Engineer: A tryptophan on a strand, beside a helix, marks this site on the DUF4268 domain-containing protein from Natronobacterium gregoryi.

The target is: MTFGAGISGVSFGWVFHGETEFSVELYIDAGDAEQNNAIFESLKEDQTTIESNLETEVVWEPLPNGRACRIKVPRPTPAPVEELTPDEQNELIDWGTNQMDAFREVIEPRLTQF

The starting minibinder is: NRRERIREELEFIVAAGPQLRKEAKKEAKKKGKKKKDVYDFFDKYNYYNSGGMKKLVRKMSSKFIARVAAGLPGKYAARLLALAA

Co-folded model of the target and the binder:
């Protein structure tokens, strides 16, 4: 489900949010809120470049618990993922593979400083 | 290559994740709970954070996991059971 980003507690993953949202995400929970925010804000300073290289808008979420942060590219599904047809599942797999490959390519180089 | 490994992992996730939620919805219905409670549980138990499915399945009973695994292709069933161990 997740891929390490070279920092303990920081990983790439796919997530099913709520009923009909699928996303490619970076989850940032590297030990304390100060470190998490430092990583998040460093990436956020490059927001325009990151979104341009991904060719999509990204959702930037400091999570409400004040500890973890999340960066995601969401995709709505036509039904709850457990109710998708095989063709809809294949479309989701194609999209999720392409987006994860791009997400990791763009973001991983920006994490090496941590 | 990396793209193929990414795709193979997502194929597992798209098989196993929905099956987990499908079975959780069946169990919730039997207990008179709403579908929203299942979605909130999956959202709340850090399913959307690092560690993903492993963290989620370790909050579930071995009996429930075995039932989910019974509905999966054998290679994915084996992977799911290994995560829960």
């Amino acid at each position: 489900m997740t891929f390490g980003a070279g920092i303990s507690g920081v990983s790439f993953g796919w997530v099913f949010h709520g009923e009909t949202e699928f996303s490619v995400e970076l989850y940032i929970d590297a030990g304390d809120a100060e470190q998490n925010n430092a990583i998040f804000e460093s990436l956020k300073e490059d927001q325009t470049t990151i979104e341009s290289n991904l060719e999509t808008e990204v959702v930037w979420e400091p999570l409400p618990n004040g500890r973890a942060c999340r960066i995601k590219v969401p995709r709505p599904t036509p039904a709850p993922v457990e109710e998708l047809t095989p063709d809809e599942q294949n479309e989701l797999i194609d999209w999720g593979t392409n987006q994860m490959d791009a997400f990791r390519e763009v973001i991983e180089p920006r994490l090496t400083q941590f | 290559n990396r793209r193929e490994r990414i795709r193979e992992e997502l194929e597992f996730i798209v098989a196993a994740g929905p099956q987990l939620r499908k079975e959780a919805k069946k169990e919730a219905k039997k207990k008179g709970k709403k579908k929203k409670d299942v979605y909130d549980f999956f959202d709340k138990y850090n399913y959307y954070n690092s560690g993903g499915m492993k963290k989620l399945v370790r909050k579930m009973s071995s009996k429930f996991i075995a039932r989910v695994a019974a509905g999966l292709p054998g290679k994915y069933a084996a992977r799911l059971l290994a995560l829960a161990a």

How do they meet?

Analyst: The binder's first helix lies across target Trp14, Phe16 and Ile93, with basic residues toward either end meeting acidic ones. Its second helix reaches the target's strands and Gly18 loop. All structures and binding effects here are computed, and only experiments could confirm them.

Engineer: With that as the parent sequence, what do Leu10Gly, Tyr39His and Tyr47Ile do?

Analyst: They give a predicted loss. Glycine gives up most of leucine's contact with target Trp14, Phe22 and Ile93. Histidine hydrogen-bonds to target Glu19, while isoleucine leaves Phe16 for Glu25 and Tyr27.

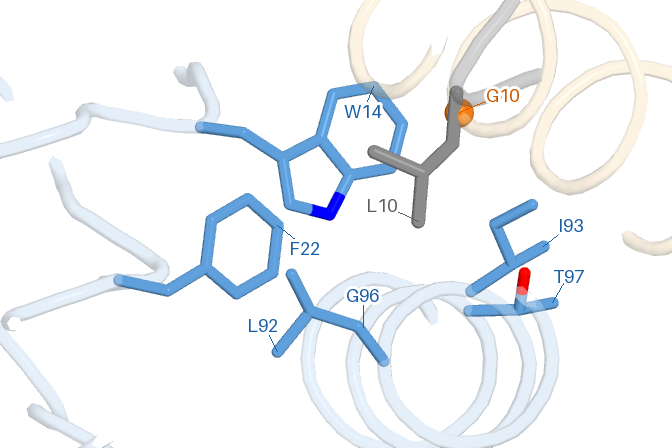
Leu10Gly near target Trp14, Phe22 and Ile93, with the old side chain gray, the new orange and target residues blue. Dashes in these pictures mark polar contacts in a single prediction; the text follows the consensus of the predictions, so the two can differ.

Engineer: What about Arg3Met, Lys22Pro and Tyr47Ile?

Analyst: These are predicted to diminish binding. Methionine lacks arginine's hydrogen bond to target Asn98, and isoleucine again leaves Phe16. Proline still touches target Glu82 but may strain the first helix.

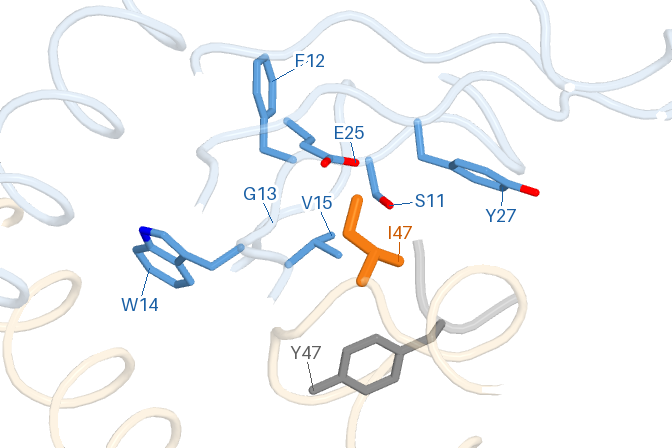
Tyr47Ile near target Gly13, Val15 and Tyr27.

Engineer: And Arg2Glu, Glu11Asp and Val14Trp?

Analyst: Predicted binding holds about level. Glutamate trades salt bridges with target Asp101 and Glu108 for one with Arg104, and aspartate only grazes Ile93. Tryptophan adds contacts including target Phe16, Phe22 and Leu92, perhaps compensating.

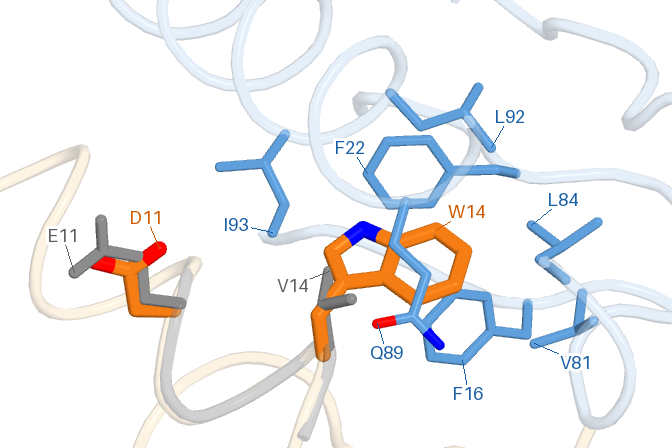
Val14Trp and Glu11Asp near target Phe22, Leu92 and Ile93.

Engineer: How do Glu9Leu, Tyr39Trp and Gly51Met fare?

Analyst: The trial is a predicted loss. Leucine adds contact with target Met1, which methionine also brushes. However, tryptophan leaves the target's Gly18–Glu19 loop, and binder Arg21 loses its hydrogen bonds there.

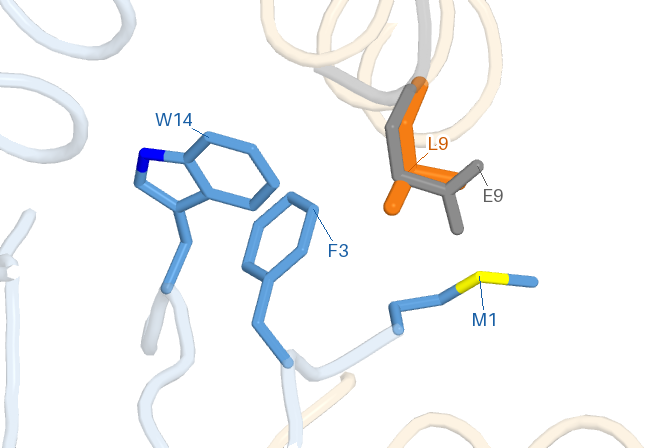
Glu9Leu beside target Met1, Phe3 and Trp14.

Engineer: What follows from Arg3His, Tyr39Arg and Asp43Ala?

Analyst: Another predicted loss. Histidine hydrogen-bonds to target Asp101 instead of Asn98. Binder positions 39 and 43 release the Gly18 loop, and Arg21's bonds to it vanish, suggesting that this grip matters.

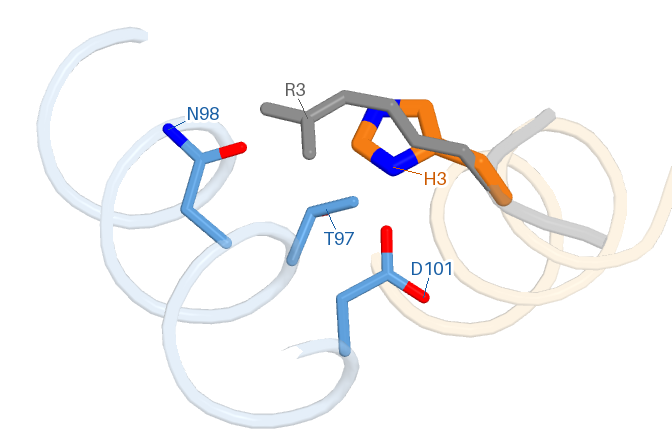
Arg3His beside target Thr97, Asn98 and Asp101.

Engineer: And Arg3Ser, Asn49Val and Ser50Ile?

Analyst: Together they are predicted to diminish binding. Serine bonds to target Asp101 but gives up Thr97 and Asn98. Valine, in a binder loop, reaches target Gly13, while isoleucine finds no lasting partner.

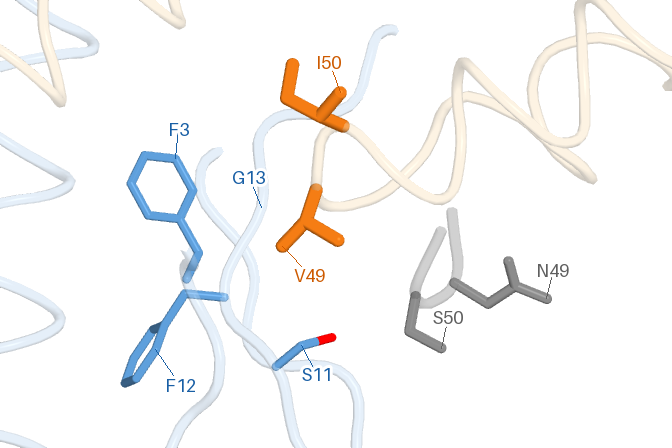
Asn49Val and Ser50Ile near target Phe12 and Gly13.

Engineer: What do Asp43Ser, Ser50Phe and Gly52Leu bring?

Analyst: A predicted loss, with the binder shifting position. Serine drops aspartate's hydrogen bond to the target's Gly18 backbone. In the third helix, phenylalanine meets target Met1 and leucine stays unengaged.

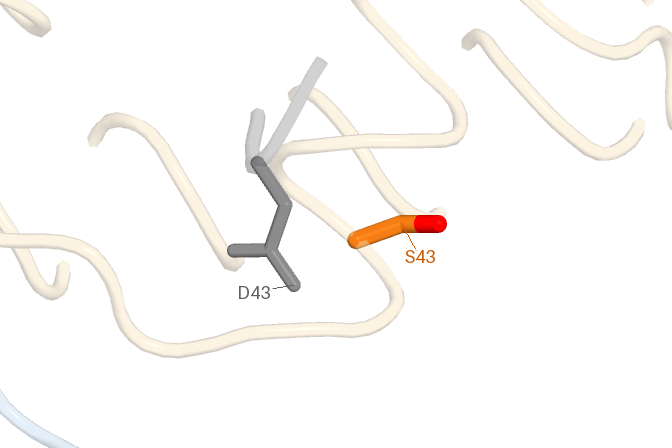
Asp43Ser, with no target residue close enough to draw.

Engineer: Suppose Glu9Leu comes with Tyr48Arg.

Analyst: That pair is predicted to diminish binding. Leucine again adds target Met1. Arginine exchanges tyrosine's contacts with target Val15 and Tyr27 for a backbone-to-backbone hydrogen bond with Trp14, possibly poor compensation for an aromatic ring.

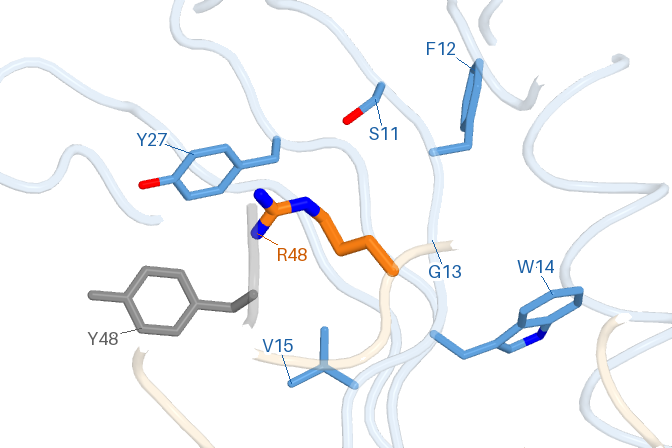
Tyr48Arg near target Trp14, Val15 and Tyr27.

Engineer: What about Glu9Tyr with Asn49Trp?

Analyst: The predicted loss is large. Tyrosine adds target Met1, and tryptophan settles against Phe16 and Val81. Binder Ile13 and Pro18 lose contact with target Phe16, so the bulky ring may displace the first helix.

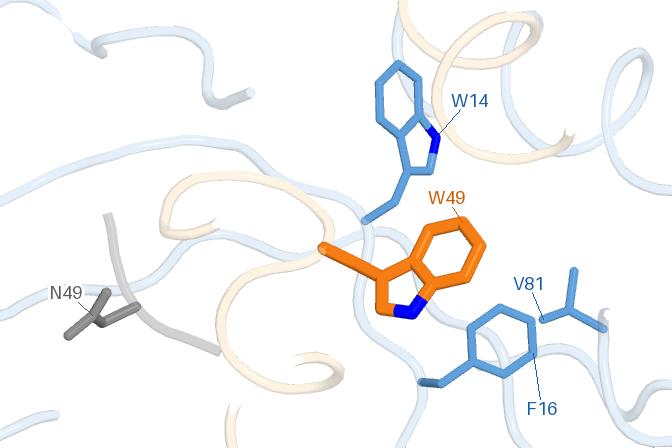
Asn49Trp near target Trp14, Phe16 and Val81.

Engineer: And Ile6Val, Val14Tyr and Lys25Arg?

Analyst: They are predicted to diminish binding sharply. Valine trades target Asp101 for Phe3, tyrosine adds Phe16 and Leu92, and arginine preserves lysine's salt bridges. Binder Arg21 loses its bond to target Glu19, but the contacts hardly explain such a drop.

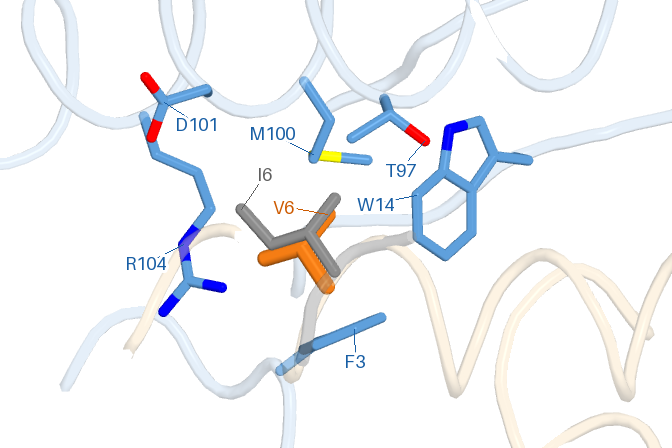
Ile6Val among target Phe3, Trp14, Thr97 and Met100.

Engineer: How about Glu11Leu, Tyr39Phe and Asn46Phe?

Analyst: This trial brings a predicted loss. Leucine keeps target Ile93, while binder Phe39 loses Gly18. Binder Phe46 meets target Phe16 as the first helix loses it, again suggesting competition.

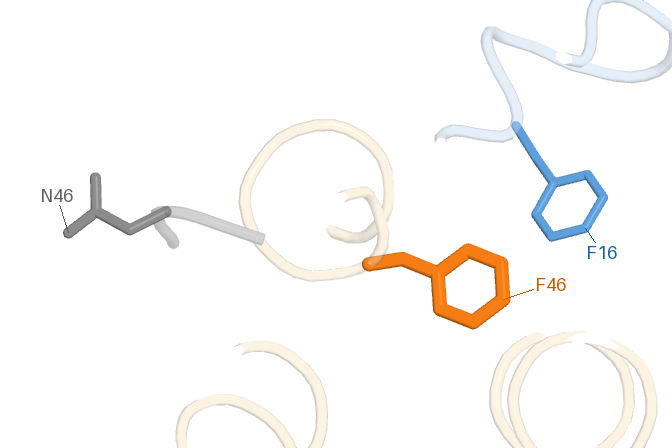
Asn46Phe beside target Phe16.

Engineer: What happens with Arg7Leu, Asn46Lys and Ser50Ile?

Analyst: A large predicted loss. Leucine cannot form arginine's salt bridge with target Asp94 and also loses Ile93. That may outweigh lysine's hydrogen bond to target Tyr27 and isoleucine's contact with Met1.

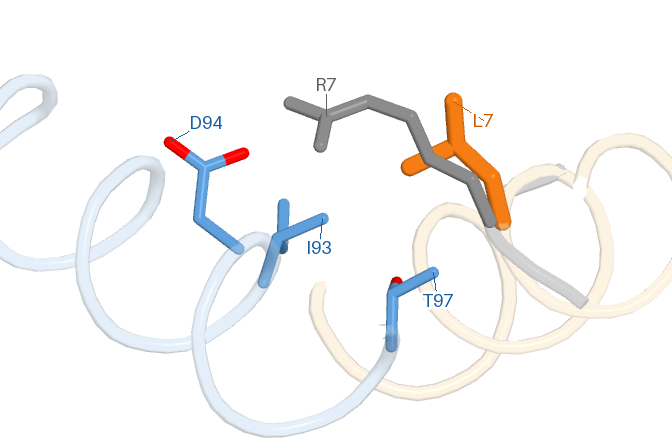
Arg7Leu near target Ile93, Asp94 and Thr97.

Engineer: And Pro18Ala, Tyr47Gln and Asn49Gly?

Analyst: They are predicted to boost binding, and all enter the parent sequence. Alanine loses target Phe16 but keeps Val81 and Glu82, and may suit the first helix better than proline. Glutamine leaves target Phe16 and bonds through its backbone to Tyr27, which glycine skims. Binder Tyr39 gains a hydrogen bond to target Glu82, and binder Asn46 one to the Phe16 backbone. No single change can take the credit.

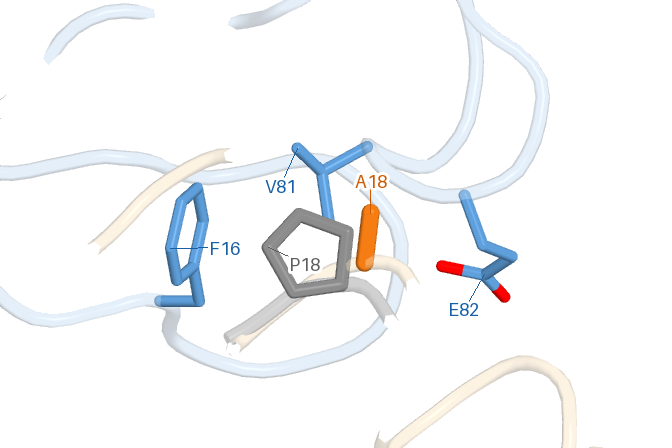
Pro18Ala near target Phe16, Val81 and Glu82.

Engineer: From that parent sequence, what about Arg3Met, Leu10Met and Arg21Asn?

Analyst: The result is a predicted loss. Binder Met10 adds target Leu92, but binder Met3 forfeits the Asn98 bond. The short, neutral asparagine hydrogen-bonds to target Glu82, losing arginine's salt bridge and loop bonds.

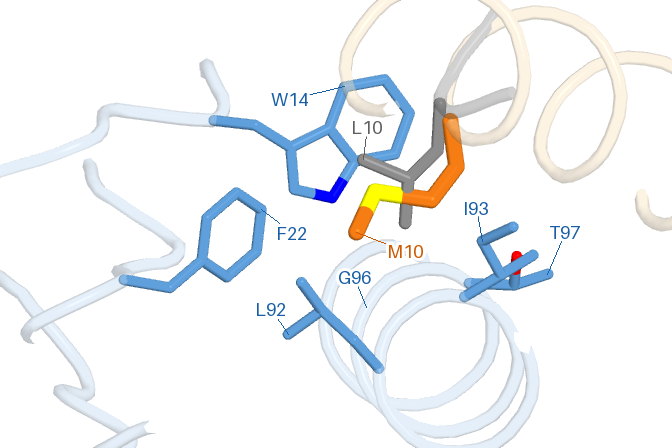
Leu10Met among target Trp14, Phe22, Leu92 and Ile93.

Engineer: And Leu10Ala with Ser50Pro?

Analyst: A predicted gain, so both join the parent sequence. Alanine retains only target Trp14, while binder Val14 picks up target Phe22 and Leu92. Proline rests against target Gly13, Val15 and Tyr27, where serine made only glancing contact. Its rigid ring may suit that strand surface, though neither change is tested alone.

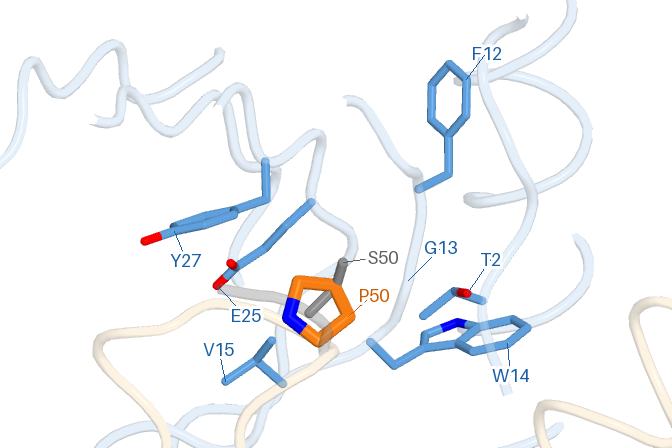
Ser50Pro near target Gly13, Val15 and Tyr27.

Engineer: What do Phe12Asp and Arg21Tyr do?

Analyst: Predicted binding is essentially unchanged, so the parent sequence stays. Aspartate just brushes target Met1. Tyrosine lies against target Phe16, Val81 and Glu82, perhaps offsetting arginine's lost salt bridge and hydrogen bonds.

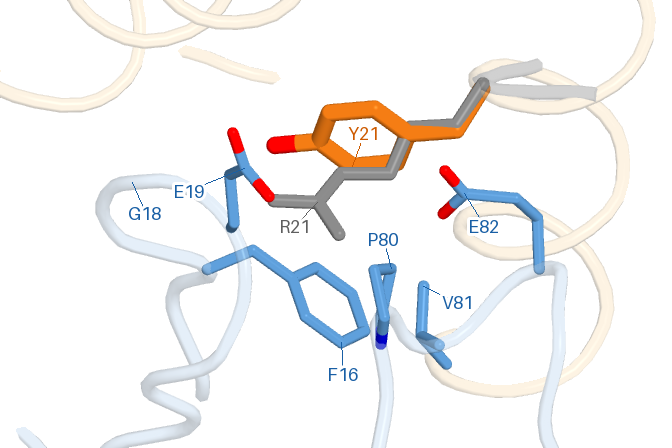
Arg21Tyr near target Phe16, Val81 and Glu82.

Engineer: Which design comes out best overall?

Analyst: The one carrying Leu10Ala, Pro18Ala, Tyr47Gln, Asn49Gly and Ser50Pro, a predicted gain over the start with a confidently modelled interface.

Its sequence is: NRRERIREEAEFIVAAGAQLRKEAKKEAKKKGKKKKDVYDFFDKYNQYGPGGMKKLVRKMSSKFIARVAAGLPGKYAARLLALAA

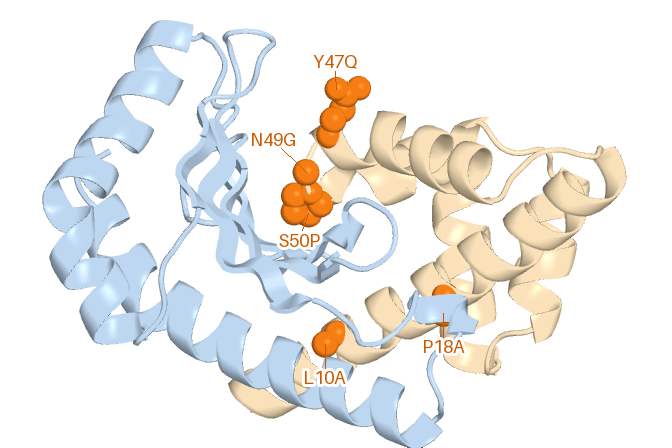
The final complex, with the target pale blue, the binder pale orange and changed side chains as orange spheres.

Engineer: So what does this target want from a binder?

Analyst: The predictions favor a nonpolar center flanked by positive charges, though grouped changes make each preference an inference. Binder Ile6, Ala10, Ile13 and Val14 cover the patch around target Trp14, Phe22 and Ile93. At one end, binder Arg2, Arg3 and Arg7 pair with acidic residues on the target's helix, Asp94, Asp101 and Glu108. At the other, binder Arg21 and Lys25 meet target Glu82. Some substitutes there, glutamate at 2 and tyrosine at 21, are tolerated in the combinations tried.

They also favor binder Tyr39 and Asp43 against the target's Gly18 loop, helix-friendly alanine at 18, and polar residues at 46 and 47 followed by Gly49 and Pro50 along the target's strands. Every trial replacing binder Arg3, Ile6, Arg7, Glu9, Tyr39 or Asp43 is a predicted loss, so those are best kept. Avoid large rings at binder positions 46 and 49, which appear to compete with the first helix for room around target Phe16.